# Side-chain replacements in a nanobody against ribosomal protein uS10

The target is small ribosomal subunit protein uS10 from the Terrabacteria group.

Target sequence: MADKKMRITLRAYDHKLIDQTAEQIVTVAKKSGARVSGPIPLPTKKEIVTILRAVHKYKDSREQFEQRTHKRLIDVEATPKIVEVLTRLDLPAGVEVKVKQS

Starting nanobody, numbered sequentially rather than by an antibody scheme: EVKLVESGGGLVQPGGSLRLSCAASGSDSDLYLMGWYRQTPGKQRDLVADILMDGSTKYGDSVKGRFTISRDNTKNTVYLQMNSLKPEDTAVYYCYGKRIINRRYWGQGTQVTVSS

Predicted complex (target, then binder):
């Protein structure tokens, strides 16, 4: 049984992509015999982006766009085998990954 | 920022040998996975070999038994010993590396040409 755990934090603007990536990590880790906790959704960060738009030449309009940063947390048993398998995964570019060992 | 710098490429006759080196430098240059891909014109990059920090290796089928990958973790350097080279080994060889569960870093590539 492993002595260490890894805490994997995922961030993405695309909730479908982050959920697919989180599922991939969890599935591969479980198939390799690791104990896994998560994925746990963390609070979504919202940013409001306001742009000025001319709808027609007679009036100004403003549109607000909401940009959301989704976060997921996964804790995984950190055996050498599990680290190897997960590190060899080809992760999509749209998901930012931060890993902390404990 | 990690920089990967390849060296050791060149022209060699069939049956010959070359040794490639790739050094990782910069901040956070202790990469968990290091290895080599190669690419011939008009084809996608193929895995040649990789090696984990603990020394575990993986080889592409076309090079198994002929190439040997190794690393020096104190120098953050990976080596590829290429023996019994064939014309089909002609390619640009790219060093690559990954931190644990992260994206790949790529080197600039070094040309290996096997021709008489």
């Amino acid at each position: 049984m492993a002595d260490k755990k890894m805490r994997i934090t995922l961030r993405a603007y695309d909730h479908k992509l982050i959920d697919q990536t989180a599922e991939q990590i969890v599935t591969v880790a479980k198939k390799s015999g690791a104990r896994v906790s998560g994925p746990i959704p963390l609070p979504t960060k919202k940013e409001i982006v306001t742009i000025l738009r001319a709808v027609h030449k007679y009036k100004d309009s403003r549109e607000q766009f909401e940009q959301r940063t989704h976060k997921r947390l996964i804790d995984v048993e950190a055996t050498p085998k599990i680290v190897e398998v997960l590190t060899r995964l080809d992760l999509p570019a749209g998901v930012e990954v931060k890993v902390k060992q404990s | 920022e990690v920089k990967l710098v390849e060296s050791g490429g060149g022209l060699v006759q069939p049956g010959g040998s070359l040794r490639l080196s790739c050094a990782a430098s910069g901040s956070d240059s202790d990469l968990y996975l290091m290895g080599w891909y190669r690419q011939t014109p008009g084809k996608q990059r193929d895995l040649v070999a990789d090696i984990l920090m603990d020394g575990s290796t993986k080889y592409g089928d076309s090079v198994k038994g002929r190439f040997t990958i190794s690393r020096d973790n104190t120098k953050n350097t990976v080596y590829l010993q290429m023996n019994s080279l064939k014309p089909e080994d002609t390619a640009v060889y790219y060093c690559y590396g990954k931190r644990i569960i992260n994206r790949r870093y790529w080197g600039q590539g070094t040309q290996v040409t096997v021709s008489s």

All structures and binding outcomes here are computed predictions, with no experimental measurement behind them.

## Leucine 33 to proline

Problem: What follows from changing the binder's leucine 33 to proline in CDR1?

Solution: Predicted binding is weaker. Leu33 rests against the target's Thr87, whereas the variant cannot be placed reliably on the target. Proline may distort the local backbone as well as removing leucine's reach. The starting design remains the parent sequence.

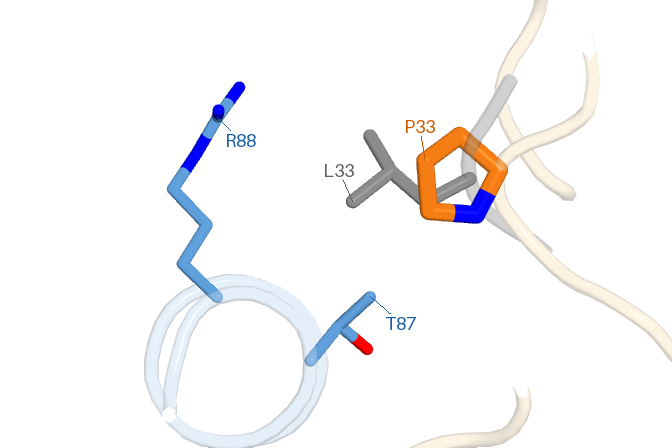
Leucine 33 to proline near target Thr87 and Arg88, with the old side chain gray, the new one orange and target residues blue. Only one of the repeated predictions is pictured each time, with dashes for its possible hydrogen bonds; the description keeps to bonds found in a majority of the models.

## Threonine 57 to glutamine

Problem: Does changing threonine 57 to glutamine in CDR2 matter?

Solution: Predicted binding is essentially unchanged. Thr57 only grazes the target's Arg88, and glutamine finds no lasting partner, so little seems to be at stake. Thr57 stays.

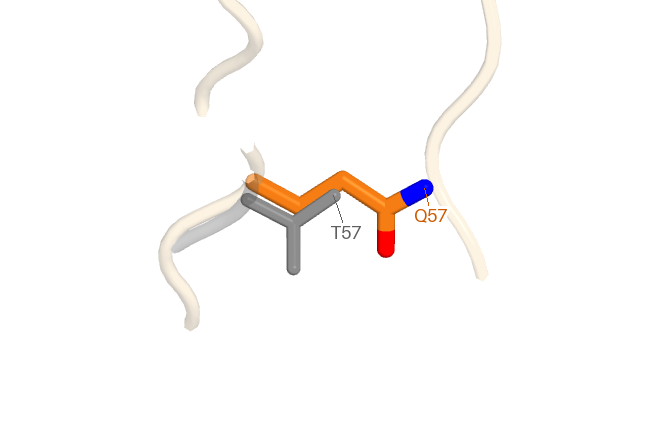
Threonine 57 to glutamine, with no target residue near enough to draw.

## Aspartate 54 to serine and isoleucine 101 to leucine

Problem: How does a variant fare that combines aspartate 54 to serine in CDR2 with isoleucine 101 to leucine in CDR3?

Solution: Predicted affinity is higher, and both replacements enter the parent sequence. Neither residue at 54 holds a steady contact. Ile101 meets the target's Met6, Ile8, Leu86 and Val99, with a backbone hydrogen bond to Thr87. Leu101 gives up Met6 and that bond but adds Ile25, Leu89, Leu91 and Val97.

Elsewhere, binder Ile100 picks up Met6, Leu52 reaches Thr87, and Tyr32 hydrogen-bonds to target Gln101. Leucine's shape may suit this hydrophobic pocket better, but the credit cannot be divided between the replacements.

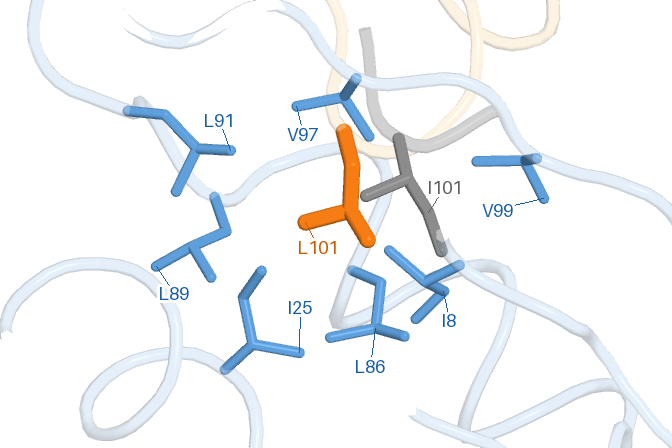
Isoleucine 101 to leucine among target Ile8, Ile25, Leu86, Leu89, Leu91, Val97 and Val99.

## Serine 56 to asparagine

Problem: What is the effect of serine 56 to asparagine in CDR2?

Solution: The replacement is predicted to be harmless, with no clear benefit. Serine brushes the target's Arg88, and asparagine brushes Glu84 and Arg88 without bonding to either. Binder Ile100 loses contact with target Met6. The parent sequence keeps serine.

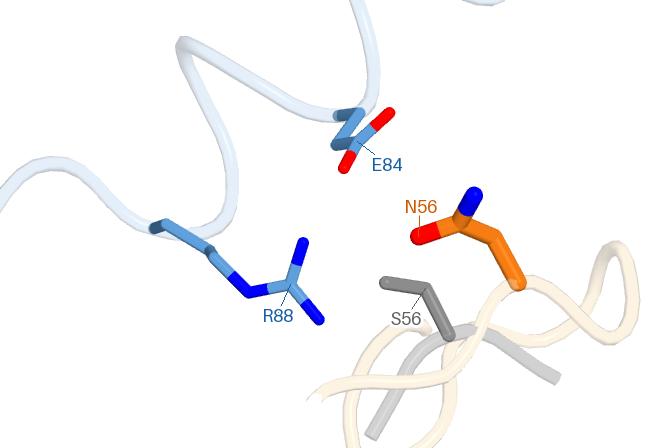
Serine 56 to asparagine beside target Glu84 and Arg88.

## Asparagine 102 to glutamine

Problem: What happens on changing asparagine 102 to glutamine in CDR3?

Solution: Predicted binding is improved, and Gln102 is carried forward. Asparagine hardly reaches the target's Val97, while glutamine hydrogen-bonds to the backbone of that strand residue. The extra methylene probably brings the amide within range, outweighing a lost contact between binder Leu101 and target Leu89.

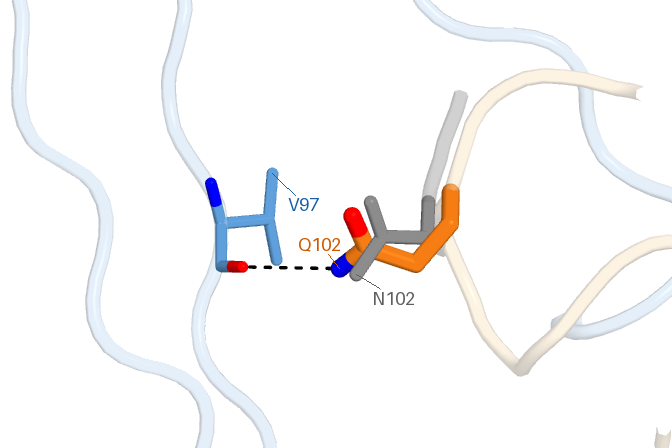
Asparagine 102 to glutamine next to target Val97.

## Aspartate 50 to arginine

Problem: How does binding respond to aspartate 50 to arginine in CDR2?

Solution: Predicted affinity decreases sharply. Asp50 forms a salt bridge with the target's Arg88, and the variant yields no dependable model of the complex. A bulky positive side chain facing another arginine plausibly turns attraction into repulsion. Asp50 is retained.

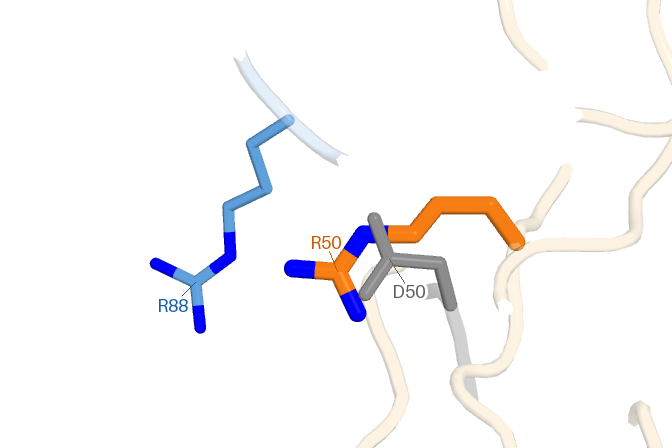
Aspartate 50 to arginine near target Arg88.

## Leucine 52 to tyrosine

Problem: What does leucine 52 to tyrosine do in CDR2?

Solution: Predicted binding is stronger, so Tyr52 joins the parent sequence. Leucine lies against Glu84 and Thr87 on the target helix. Tyrosine lies against Glu84 and Arg88, hydrogen-bonding to Arg88 and to the Glu84 backbone. A broad ring with a hydroxyl seems well matched to this polar surface. Binder Leu101 also gains a backbone-to-backbone hydrogen bond with target Leu86.

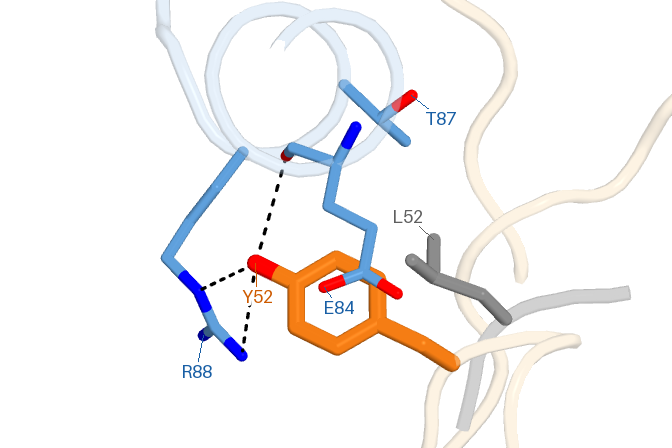
Leucine 52 to tyrosine beside target Glu84, Thr87 and Arg88.

## Serine 56 to asparagine, with Tyr52

Problem: How does serine 56 to asparagine fare in the present parent sequence?

Solution: This time the replacement is predicted to be helpful, and it is kept. Serine only skims the target's Glu84, but asparagine hydrogen-bonds to it. Nearby Tyr52 may have shifted the loop enough to allow this, a reason to retest a neutral replacement once its surroundings change.

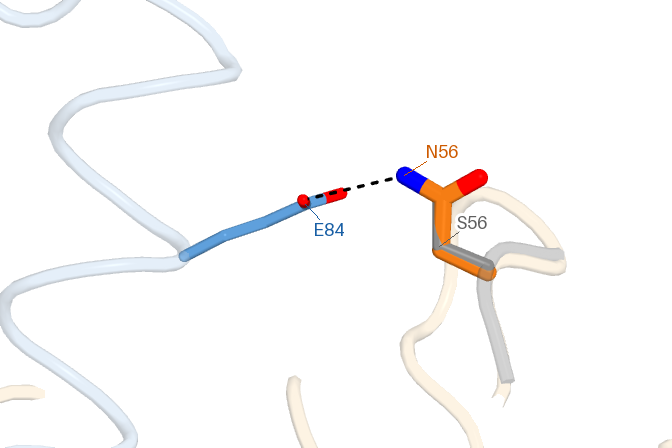
Serine 56 to asparagine next to target Glu84.

## Tyrosine 52 to leucine and lysine 58 to glutamate

Problem: What results from pairing tyrosine 52 to leucine with lysine 58 to glutamate, both in CDR2?

Solution: Predicted affinity is much lower, and neither replacement is kept. Glu58 turns a like-charge approach to the target's Arg88 into a salt bridge. Leu52, however, touches Glu84, Thr87 and Arg88 without tyrosine's hydrogen bonds. Binder Asn56 switches its bond from Glu84 to Arg88, and Lys98 loses its packing against Thr87 and a salt bridge with Asp90. An attractive new charge pair does not guarantee an overall gain.

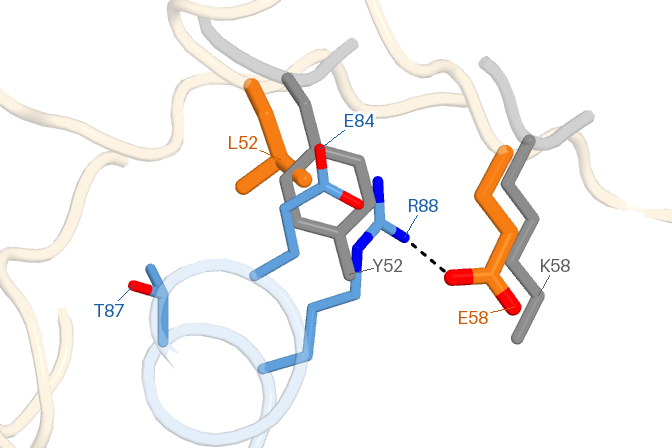
Tyrosine 52 to leucine and lysine 58 to glutamate, with target Glu84, Thr87 and Arg88.

## Tyrosine 52 to leucine

Problem: What does tyrosine 52 to leucine do alone?

Solution: Predicted binding is greatly reduced, so Tyr52 stays. Leucine again meets the target helix without hydrogen bonds. Binder Asn56 loses its bond to Glu84 and Tyr32 its bond to target Gln101, although Leu33 and Lys58 gain some packing. This replacement could account for the previous variant's decline, leaving the value of Glu58 unknown.

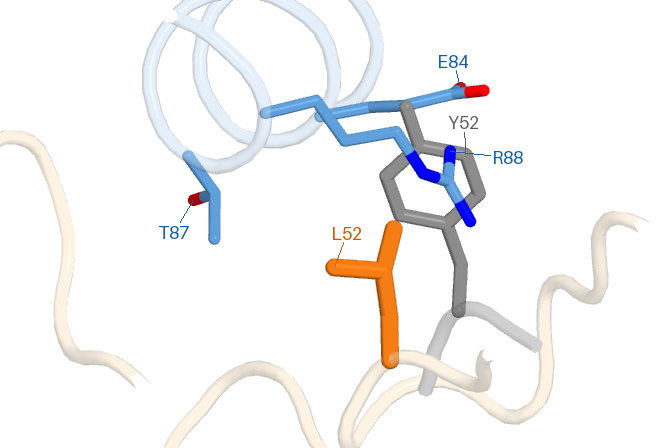
Tyrosine 52 to leucine beside target Glu84, Thr87 and Arg88.

## Tyrosine 32 to proline

Problem: What is the consequence of tyrosine 32 to proline in CDR1?

Solution: Predicted binding is about the same, and the parent sequence stands. Tyr32 covers the target's Val83 and Thr87 and hydrogen-bonds to Gln101, while proline merely grazes Thr87. Binder Tyr52 also loses its hydrogen bonds and its packing against Arg88. New contacts from Leu33 and Tyr52 to Thr87, and from Asn56 to Glu84, may compensate. The contacts do not fully explain this tolerance, which suggests that Tyr52 offers more than hydrogen bonds.

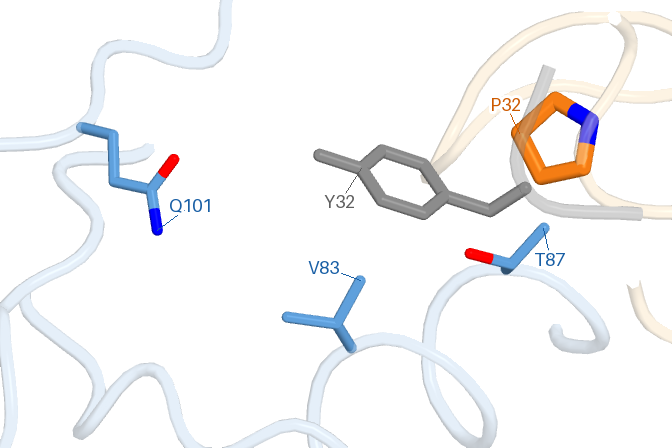
Tyrosine 32 to proline near target Val83, Thr87 and Gln101.

## Tyrosine 52 to histidine

Problem: How does tyrosine 52 to histidine compare with the parent sequence?

Solution: Predicted affinity is lower, and tyrosine is retained. Histidine still rests on the target's Glu84 but makes neither hydrogen bond and misses Arg88. Binder Asn56 gains packing against Glu84, while Lys98 loses its salt bridge to Asp90. The smaller ring appears to fill this site less well.

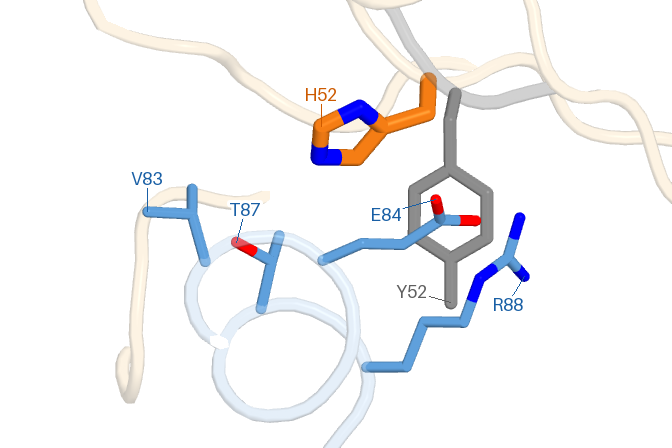
Tyrosine 52 to histidine near target Val83, Glu84, Thr87 and Arg88.

## Tyrosine 52 to leucine and arginine 104 to lysine

Problem: What happens when tyrosine 52 to leucine accompanies arginine 104 to lysine in CDR3?

Solution: Predicted binding is weaker, and both replacements are dropped. Lys104 preserves arginine's salt bridge with the target's Asp90. Leu52 again lacks tyrosine's hydrogen bonds, binder Asn56 trades Glu84 for Arg88, and Tyr32 releases target Gln101. The decline is milder than with Leu52 alone, but Lys104 is untested by itself.

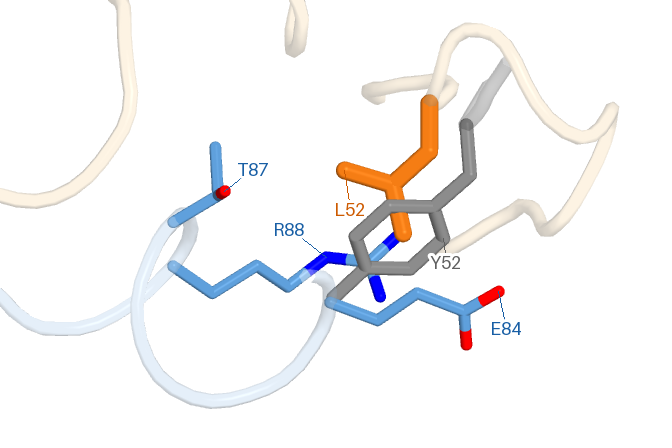
Tyrosine 52 to leucine, with target Glu84, Thr87 and Arg88.

## Serine 54 to alanine

Problem: What is the effect of serine 54 to alanine in CDR2?

Solution: The replacement is predicted to be very harmful, so Ser54 stays. Although it had no steady partner when introduced, the serine now hydrogen-bonds to the target's Glu84. Alanine lacks the hydroxyl and holds no contact. Binder Tyr32 also loses Thr87, and Lys98 its salt bridge to Asp90, suggesting that this small polar group helps seat the whole nanobody.

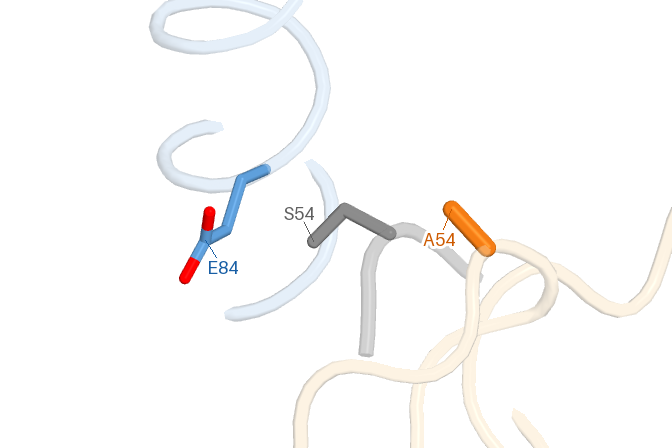
Serine 54 to alanine next to target Glu84.

## Leucine 33 to tyrosine and leucine 101 to asparagine

Problem: How does a variant behave with leucine 33 to tyrosine in CDR1 and leucine 101 to asparagine in CDR3?

Solution: Predicted affinity falls steeply, and the parent sequence keeps both leucines. Leu33 now rests on the target's Arg88, and Leu101 fills the hydrophobic pocket, whereas the variant has no reliable bound arrangement. Burying a polar amide in that pocket is probably costly, and Tyr33 might crowd the helix, but their effects cannot be separated.

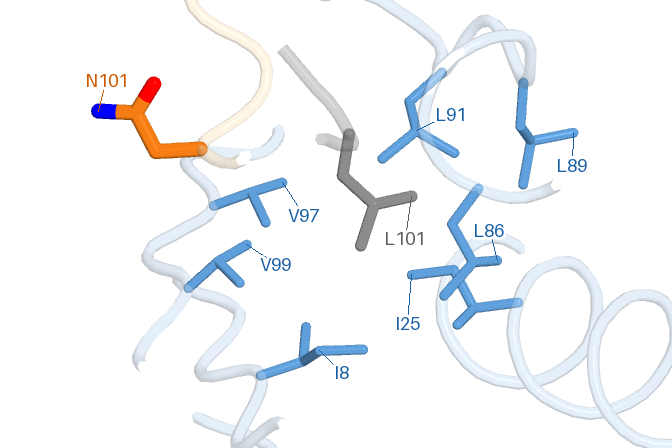
Leucine 101 to asparagine, laid onto the parent's pose among target Ile8, Ile25, Leu86, Leu89, Leu91, Val97 and Val99.

## Arginine 103 to proline

Problem: What follows from arginine 103 to proline in CDR3?

Solution: Predicted affinity increases, and Pro103 is carried forward. Neither residue touches the target steadily, so contacts do not explain the gain. Proline may stiffen the loop in a shape that presents its neighbors well.

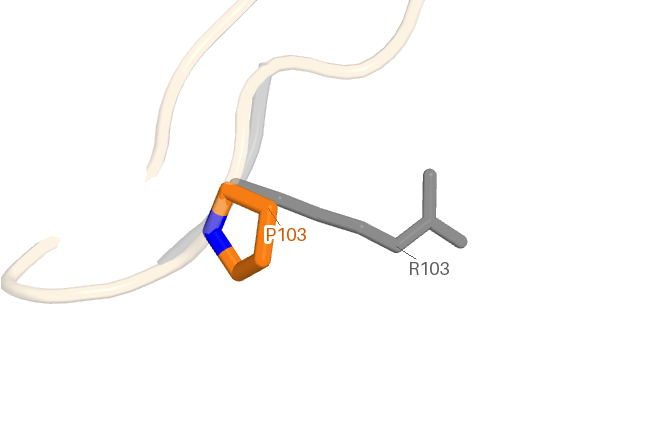
Arginine 103 to proline, with no target residue within drawing range.

## Isoleucine 100 to lysine

Problem: What does isoleucine 100 to lysine do in CDR3?

Solution: Predicted binding is far weaker, and Ile100 remains. Isoleucine nestles against the target's Met6, Val83, Leu86 and Val99. Lysine keeps only Val83 and hydrogen-bonds to target Gln101, while binder Tyr32 loses its own bond to that residue. Binder Leu101 also loses its backbone bond to Leu86. A charged tip seems a poor exchange for covering this nonpolar patch.

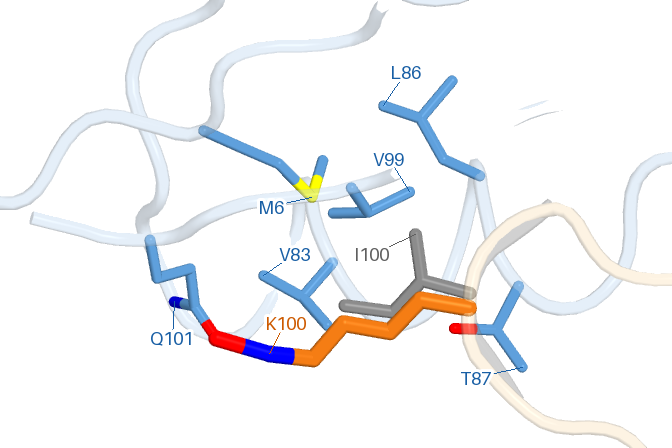
Isoleucine 100 to lysine near target Met6, Val83, Leu86, Thr87, Val99 and Gln101.

## Leucine 33 to alanine

Problem: How does leucine 33 to alanine affect binding?

Solution: Predicted binding is markedly reduced, so leucine is kept. Leu33 leans on the target's Arg88, while alanine only brushes Thr87. Binder Tyr52 gains contact with Thr87, apparently without making up the loss. Together with the proline variant, this suggests that position 33 needs leucine's reach.

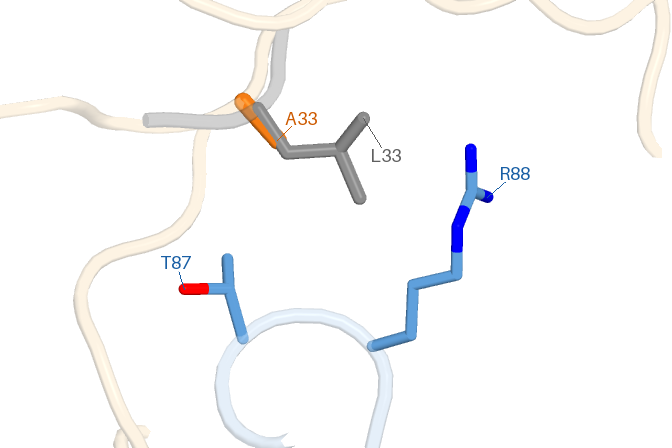
Leucine 33 to alanine near target Thr87 and Arg88.

## Tyrosine 52 to leucine, with Pro103

Problem: What does tyrosine 52 to leucine do now that the parent sequence carries Pro103?

Solution: Predicted affinity is again much lower, and Tyr52 stays. Leucine touches the target's Glu84, Thr87 and Arg88 but cannot supply tyrosine's hydrogen bonds. Binder Asn56 and Lys58 gain contacts with Arg88, yet Tyr32 loses its bond to target Gln101, and Leu101 loses Leu89 and its backbone bond to Leu86. The choice at 52 thus seems to influence how CDR3 sits too.

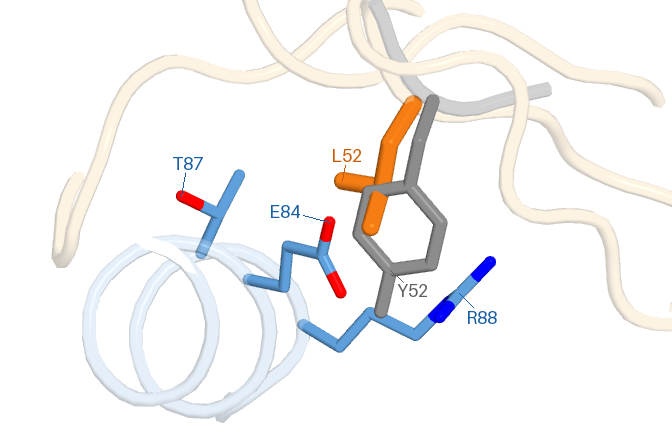
Tyrosine 52 to leucine against target Glu84, Thr87 and Arg88.

## The resulting nanobody

The best design overall carries Tyr52, Ser54, Asn56, Leu101, Gln102 and Pro103. Its predicted binding is far stronger than the starting design's, and its interface is modelled with confidence.

Final sequence: EVKLVESGGGLVQPGGSLRLSCAASGSDSDLYLMGWYRQTPGKQRDLVADIYMSGNTKYGDSVKGRFTISRDNTKNTVYLQMNSLKPEDTAVYYCYGKRILQPRYWGQGTQVTVSS

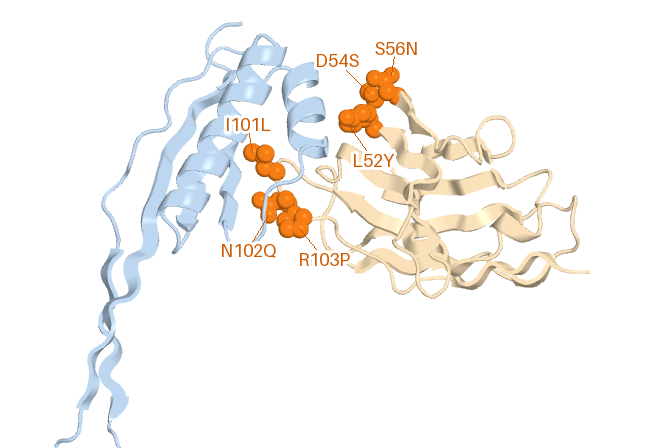
The whole final complex, with the target pale blue, the binder pale orange and side chains that differ from the start as orange spheres.

## What this target wants from a binder

The predictions favor nonpolar side chains in CDR3 for the target's hydrophobic site: Leu101 in the pocket lined by Ile8, Ile25, Leu86, Leu89, Leu91, Val97 and Val99, and Ile100 over Met6 and Val83. Around them, binder Gln102 reaches the Val97 backbone, Lys98 bonds to the backbone at Thr87 and Leu89, and a positive residue at 104 pairs with Asp90. Proline is favored at 103, perhaps for loop shape.

At the target's Glu84 and Arg88, the predictions favor the binder's acidic Asp50, the ring and hydroxyl of Tyr52, the small hydrogen-bond donor Ser54 and the bulk of Leu33. Asn56 is predicted to help in this setting, though its bond to Glu84 is not a steady feature of the final model. Binder positions 32 and 57 each tolerate the one replacement tried.

The predictions argue against arginine at binder position 50, leucine or histidine at 52, alanine at 54, alanine or proline at 33, and lysine at 100. A polar residue at 101 is probably best avoided too, although that evidence comes only from a paired replacement.